The target is a cytochrome c domain-containing protein from Alphaproteobacteria.

Target sequence: MRHLSTTALRPVLAGLALATVTTVAVYAEGAKPADPALANSLNPNDKTAEIDQKILDKAQAVKVEDGKYLDADGHPTFHVTDNGKKFDWYSYSGYRRYHAECHVCHGPDGMGSTYAPALKDSLKHLSYEEFIGILVGGKQDVSAAQQQVMPAFGDNKNVMCYADDLYVYLRARAAGAMGRVRPSDKEDKPEAAKKAEKECLGG

Starting minibinder sequence: MTREEIIEALIGIVIEYGPLPLAAKLGVPEDVEDEDEIMVKKIRSLPYEEAREILLEIARKRPGYLPESVRRRILRE

Backbone model:
Amino acid sequence: MRHLSTTALRPVLAGLALATVTTVAVYAEGAKPADPALANSLNPNDKTAEIDQKILDKAQAVKVEDGKYLDADGHPTFHVTDNGKKFDWYSYSGYRRYHAECHVCHGPDGMGSTYAPALKDSLKHLSYEEFIGILVGGKQDVSAAQQQVMPAFGDNKNVMCYADDLYVYLRARAAGAMGRVRPSDKEDKPEAAKKAEKECLGG
Amino acid sequence: MTREEIIEALIGIVIEYGPLPLAAKLGVPEDVEDEDEIMVKKIRSLPYEEAREILLEIARKRPGYLPESVRRRILRE
Repeated sequence: MRHLSTTALRPVLAGLALATVTTVAVYAEGAKPADPALANSLNPNDKTAEIDQKILDKAQAVKVEDGKYLDADGHPTFHVTDNGKKFDWYSYSGYRRYHAECHVCHGPDGMGSTYAPALKDSLKHLSYEEFIGILVGGKQDVSAAQQQVMPAFGDNKNVMCYADDLYVYLRARAAGAMGRVRPSDKEDKPEAAKKAEKECLGG
Repeated sequence: MTREEIIEALIGIVIEYGPLPLAAKLGVPEDVEDEDEIMVKKIRSLPYEEAREILLEIARKRPGYLPESVRRRILRE
């Protein structure tokens, strides 16, 4: 058609193209672990996992310290290997603690109940700090359709001494790194976990 | 329910979720080697009345631990 109006078109196109290209390139590079040993190996046949790729990418471990895996923000996260069969200690421990302390209200496998929301969904939106805050101080959510009260666990050592364990397990559920399975294979309990547990429970 | 049926239902909780849901109630150590076997042995040693009361309490207060058919049977008074 017209070959022209070159000056007005250039500034607009250049500005838009520059912004979009820069944004896409930065976002695309954030999903890959620097150390291949930290990559997750999930169960491709577990339909109960319900993988959420955005949550899984955000939860990707970038380092491990004494058997505790940490994401890019320094928050605890899971590490799953052997095609979804072997779990880091905190995921394994978190499953056990969840079903001892949380299952009565939040249902099996974080799936929710008439009393409390599905934590596998809640952990898609809660930050680590928000999760810990709710655990310590509780929460009340009352509506015309239901009344939901999360009690404060700040003084309950059977919960608070395993707060990171619970977070890592539920984060794995939210990401779909763990399905509705009882973990049977795990990394050894770290010495740091033994020490922290002893200091927390025993004083 | 018979004693054996009650014991099997309690063992089913251990198989599905591990021993920690019952550990404090039954006075069994937590996070020890062979914890499942230790808990199963403890459960199998329970007298009928004690096992029945434990299963009934679970059915009333913790309904998600049991298959629905088991829950309905023990609650049917």

Every structure and binding outcome here is computed, not measured.

## Design 1

The starting binder is the first template. Its E16, in helix 1, makes a backbone hydrogen bond to target Y95. What follows from mutating E to I at position 16?

Prediction: Predicted affinity stays about the same, and the template is kept. I16 makes the same bond, which probably explains why the side chain can lose its charge.

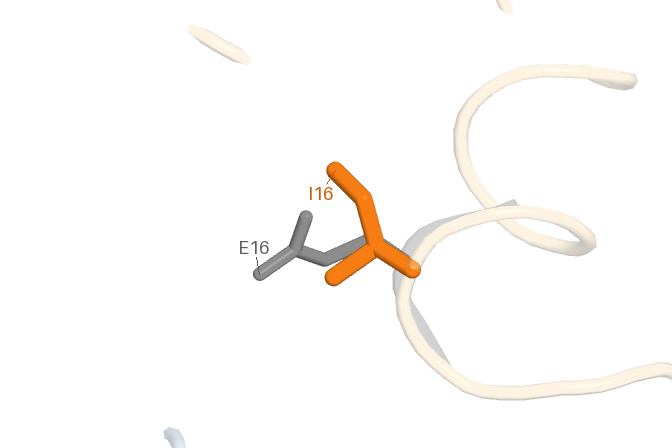
E to I at position 16, with no target residue near enough to draw; close-ups show old side chains in gray, new ones in orange and target residues in blue. The close-ups each come from a single predicted structure, whose polar contacts are dashed; some don't hold up in repeat predictions, and the text doesn't count them.

## Design 2

Binder loop residue Y65 rests against target H103 and hydrogen-bonds to the backbone of H99. What does Y to D at position 65 do?

Prediction: The mutation is predicted to weaken binding. The binder can no longer be placed reliably. Aspartate is likely too short to reach H99, and it has no ring to lay against H103.

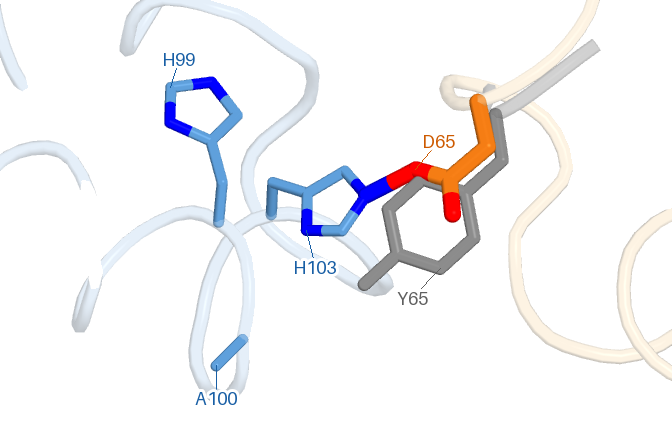
Y to D at position 65, with target H99, A100 and H103.

## Design 3

In the same loop, G64 forms a backbone hydrogen bond with target H103. How does G to S at position 64 fare?

Prediction: This design is predicted to bind much more tightly and becomes the template. S64 keeps the backbone bond and adds a side-chain hydrogen bond to H103, while binder Y65 gains contact with target V104. The small hydroxyl side chain may both anchor and steady a loop that glycine leaves flexible.

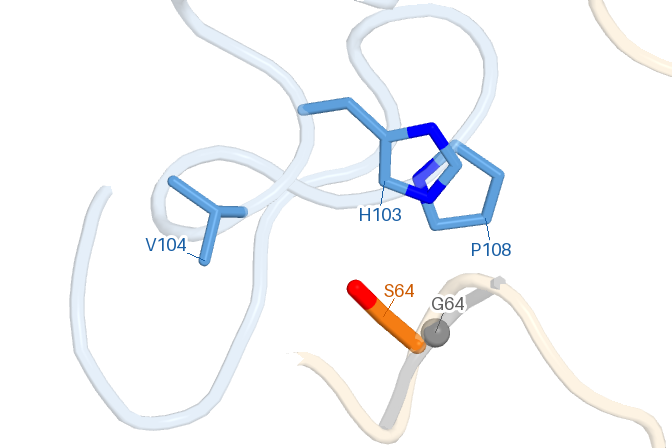
G to S at position 64, with target H103, V104 and P108.

## Design 4

Binder E30, in a loop, and E35, in helix 3, form salt bridges with target R97 and R96 respectively, while loop residue R62 touches target V104. What happens with E to W at positions 30 and 35, plus R to I at position 62?

Prediction: Predicted affinity falls sharply, and no dependable bound arrangement emerges. Replacing the arginines' acidic partners with bulky neutral rings is a plausible cause, though the mutation at 62 may contribute.

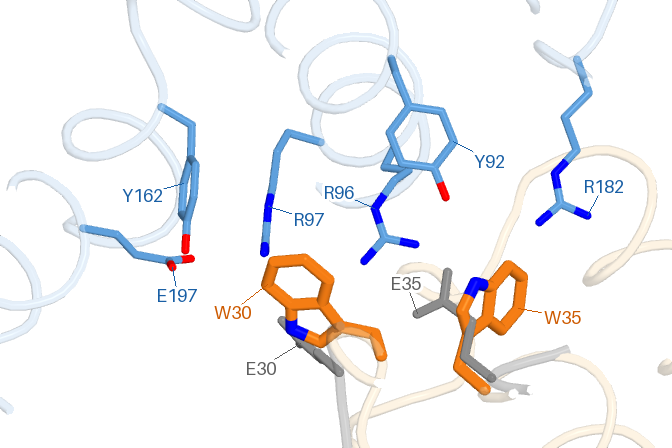
E to W at positions 30 and 35, laid onto the template's pose near target R96 and R97.

## Design 5

Y17 in binder helix 1 lies against target H99, H103 and P108. L20 in helix 2 contacts target R96 and R97, and binder E35 pairs with R96. What is the effect of Y to T at position 17, L to A at position 20 and E to L at position 35?

Prediction: Together they are predicted to weaken binding greatly, leaving the binder's placement uncertain. Smaller side chains presumably cover less of the target helix, and leucine cannot form the salt bridge, but these costs cannot be separated.

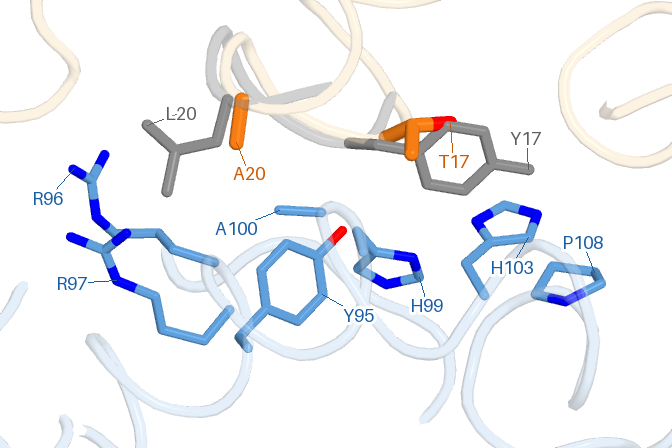
Y to T at position 17 and L to A at position 20, overlaid on the template's pose near target R96, R97, H99, H103 and P108.

## Design 6

Binder P21, in helix 2, touches target H99. Loop residue D31 forms salt bridges with target R96 and R97 but sits near the like-charged E197, and binder Y65 contacts target H99, H103 and V104. What comes of P to Y at position 21, D to A at position 31 and Y to W at position 65?

Prediction: The design is predicted to bind far more weakly. With no trustworthy model of the complex, crowding by the larger rings and loss of charge pairing remain only possible explanations.

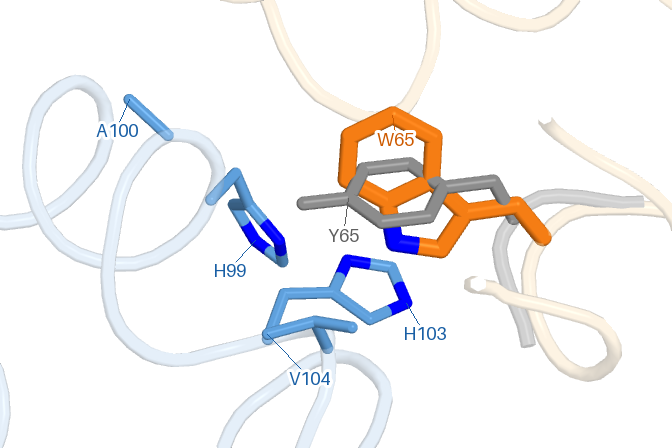
Y to W at position 65, placed on the template's pose beside target H99, A100, H103 and V104.

## Design 7

Binder I11 and I13, in helix 1, and E33, in a loop, make no consistent contact with the target. How does binding respond to I to V at position 11, I to L at position 13 and E to D at position 33?

Prediction: Predicted affinity rises, and all three mutations join S64 in the template. D33 forms a salt bridge with target K186, while V11 and L13 still lack steady contacts. Binder V32 now nestles against target W89 and R96, and binder I15 gains a backbone hydrogen bond to target R182. Binder E30 and D31 lose their salt bridges. The loop may be settling into a better fit, although no single mutation can be credited.

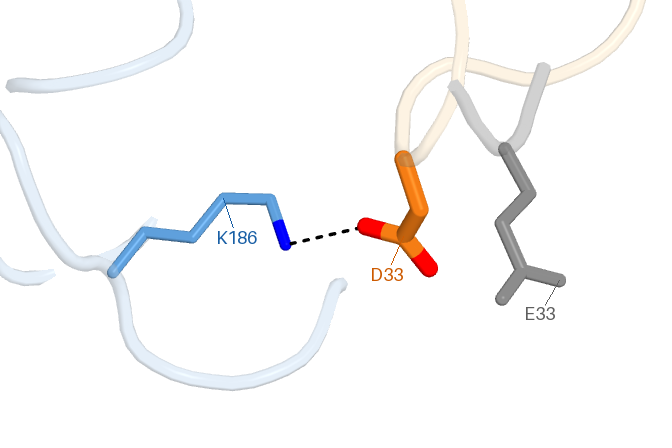
E to D at position 33, with target K186.

## Design 8

Binder loop residue V32 sits against target W89 and R96. What does V to A at position 32 change?

Prediction: The mutation is predicted to weaken binding. A32 has no lasting target contact, suggesting that valine's branched side chain is needed to reach the tryptophan ring and the arginine's hydrocarbon stem.

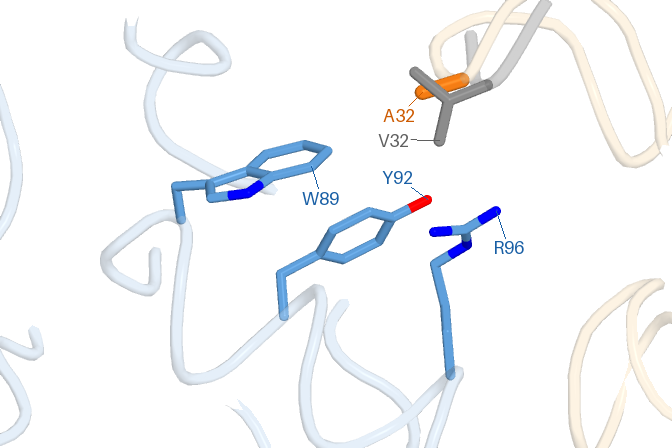
V to A at position 32, with target W89, Y92 and R96.

## Design 9

V14 in binder helix 1 makes a backbone hydrogen bond to target R182. Binder D33 pairs with target K186, and K61 in helix 4 grazes target V104. What follows from V to Q at position 14, D to W at position 33 and K to I at position 61?

Prediction: Predicted affinity falls steeply, and the binder shifts. Q14, W33 and I61 only brush target R96, N158 and V104 respectively. Binder I15 moves its backbone bond from target R182 to R96, and binder Y17 leaves target H103. Binder E16 trades its backbone bond for side-chain bonds to target Y95 and R182. The new contacts apparently cannot make up for those lost.

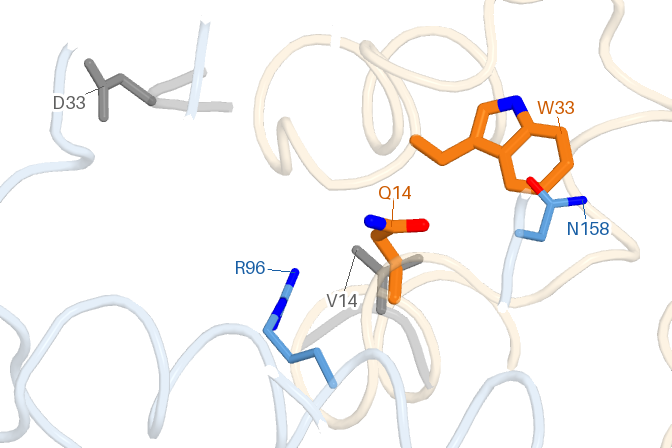
V to Q at position 14 and D to W at position 33, with the old binder laid onto the new pose near target R96 and N158.

## Design 10

Binder D33 pairs with target K186, S64 hydrogen-bonds to target H103, and Y65 engages target H99, H103 and V104. How does the binder fare with D to F at position 33, S to M at position 64 and Y to I at position 65?

Prediction: It is predicted to bind much more weakly, and its position on the target is unresolved. Each mutation removes a polar group that bonds to the target, which greasy side chains probably cannot replace.

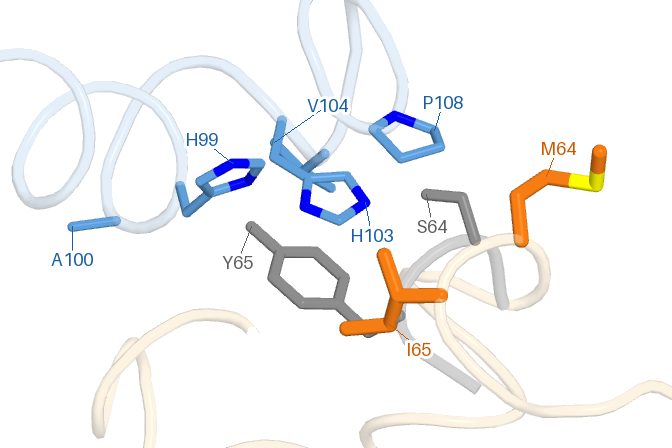
S to M at position 64 and Y to I at position 65, overlaid on the template's pose near target H99, H103 and V104.

## Design 11

Binder L20 lies across target R96, R97 and A100, V32 meets target W89 and R96, and S64 bonds to target H103. What results from L to E at position 20, V to M at position 32 and S to H at position 64?

Prediction: These mutations are predicted to weaken binding severely, and no convincing complex forms in the model. Despite the nearby arginines, position 20 may need a nonpolar surface, but the larger residues at 32 and 64 could also be responsible.

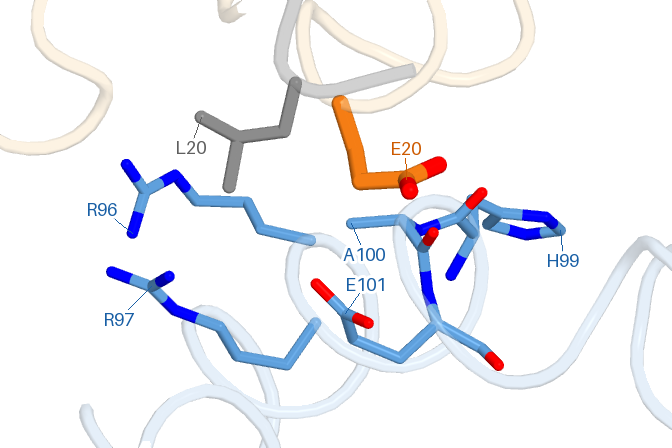
L to E at position 20, laid onto the template's pose near target R96, R97, A100 and E101.

## Design 12

Binder V14 contacts target R182 through a backbone hydrogen bond. What does V to Q at position 14 do alone?

Prediction: Predicted affinity falls a long way, with no reliable docking, so this mutation could account for much of the loss in design 9. The contacts do not explain it, since glutamine has the same backbone. Valine may help hold helix 1 in place within the binder.

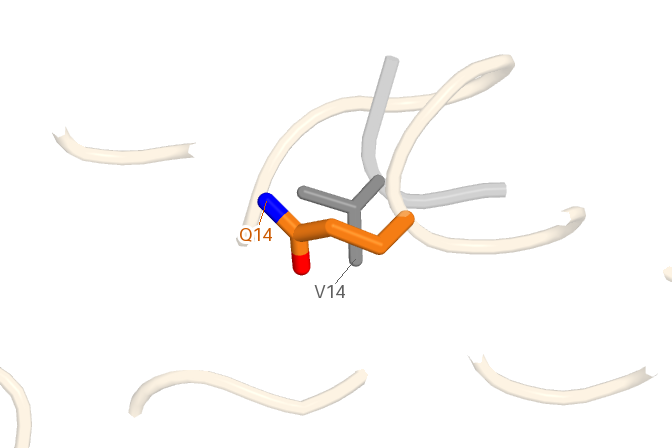
V to Q at position 14, with no target residue close enough to show.

## Design 13

P19 in binder helix 2 skims target R182, and binder E35 both leans on and pairs with target R96. Binder Y65 covers target H99, H103 and V104, bonding to the backbones of H99 and V104. What happens with P to D at position 19, E to L at position 35 and Y to I at position 65?

Prediction: The design is predicted to bind more weakly. D19 finds no steady partner, L35 hardly reaches R96, and I65 retains only H103. Other contacts rearrange, with binder V32 losing target W89. The missing salt bridge and tyrosine hydrogen bonds are likely contributors.

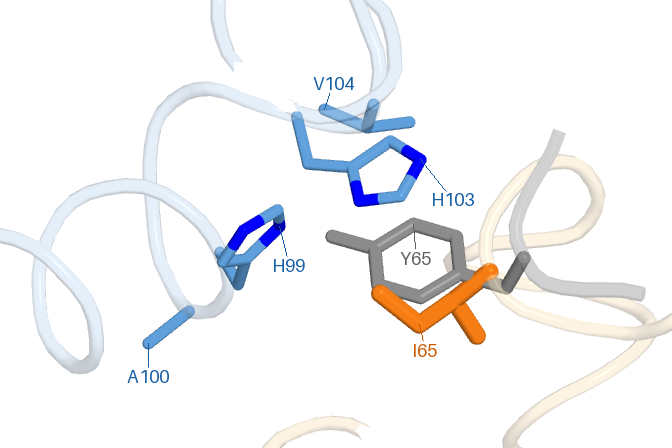
Y to I at position 65, with target H99, A100, H103 and V104.

## Design 14

Binder loop residue R62 rests on target V104. What is the effect of R to F at position 62?

Prediction: The mutation is predicted to weaken binding greatly. F62 still touches V104, but the binder shifts, so V32 loses target W89 and R96, and D33 loses target K186. A rigid ring may fit this spot only at the expense of the other loop.

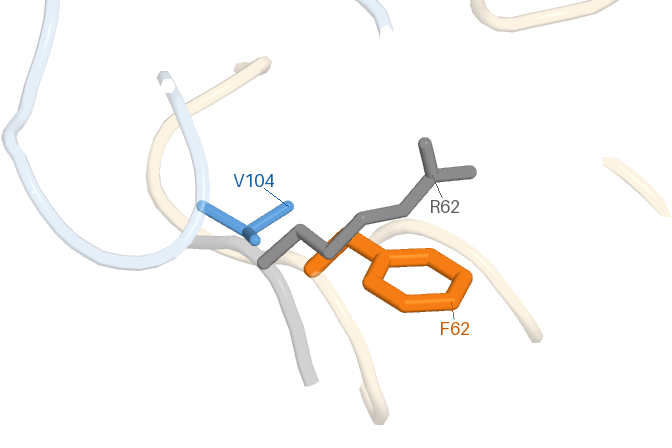
R to F at position 62, with target V104.

## Design 15

Binder Y17 and Y65 both contact target H99 and H103. Y17 also reaches target P108, while Y65 and binder R62 meet target V104. What comes of Y to V at position 17, R to L at position 62 and Y to Q at position 65?

Prediction: Predicted affinity falls heavily, and the model cannot seat the binder with confidence. Losing both rings around the histidines is a likely reason, though no mutation is isolated.

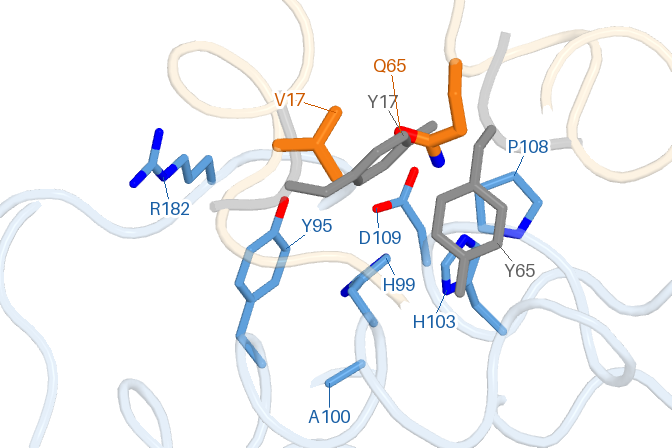
Y to V at position 17 and Y to Q at position 65, placed on the template's pose near target H99, H103 and P108.

## Design 16

Binder D33 and E35 pair with target K186 and R96 respectively, and binder Y65 bonds to the target backbone at H99 and V104. How does binding respond to D to E at position 33, E to F at position 35 and Y to F at position 65?

Prediction: The design is predicted to bind far more weakly. E33 has no steady contact, F35 only grazes target R96 and R182, and F65 keeps just target H103. Binder V32 loses its contacts, although E30 regains its salt bridge to target R97. Side-chain length at 33, charge at 35 and the hydroxyl at 65 may all matter.

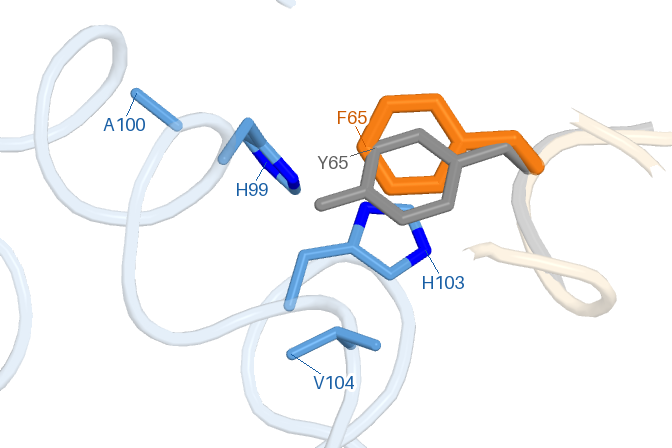
Y to F at position 65, with target H99, A100, H103 and V104.

## What the predictions favor

Design 7 is the best overall and is predicted to bind much more tightly than the start. It carries I to V at position 11, I to L at position 13, E to D at position 33 and G to S at position 64.

Final sequence: MTREEIIEALVGLVIEYGPLPLAAKLGVPEDVDDEDEIMVKKIRSLPYEEAREILLEIARKRPSYLPESVRRRILRE

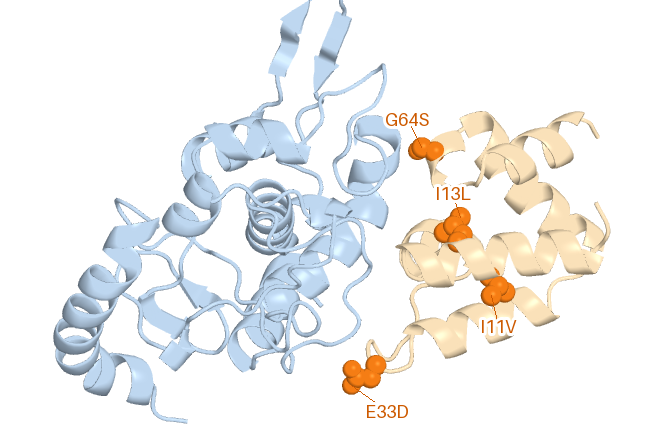
The final complex, with the target pale blue, the binder pale orange and side chains that differ from the start as orange spheres.

Around target H99, H103 and V104, the predictions favor aromatic packing combined with hydrogen bonds. Single mutations support serine at binder position 64, tyrosine at 65 and arginine over phenylalanine at 62. Tyrosine at 17 and proline at 21 complete this patch, though they are changed only in combinations.

Around target W89, R96 and A100, the favored binder offers medium-sized nonpolar side chains, with valine at 32 and, less certainly, leucine at 20. Acidic binder residues D33, E35 and D36 meet target K186, R96 and R182 respectively. Positions 14 to 16 supply backbone bonds to target R182 and Y95, and position 16 tolerates isoleucine.

The predictions argue against glutamine at 14, alanine at 32, phenylalanine at 62 and aspartate at 65. They also disfavor combinations that remove the interface tyrosines or replace the paired acids with hydrophobic residues.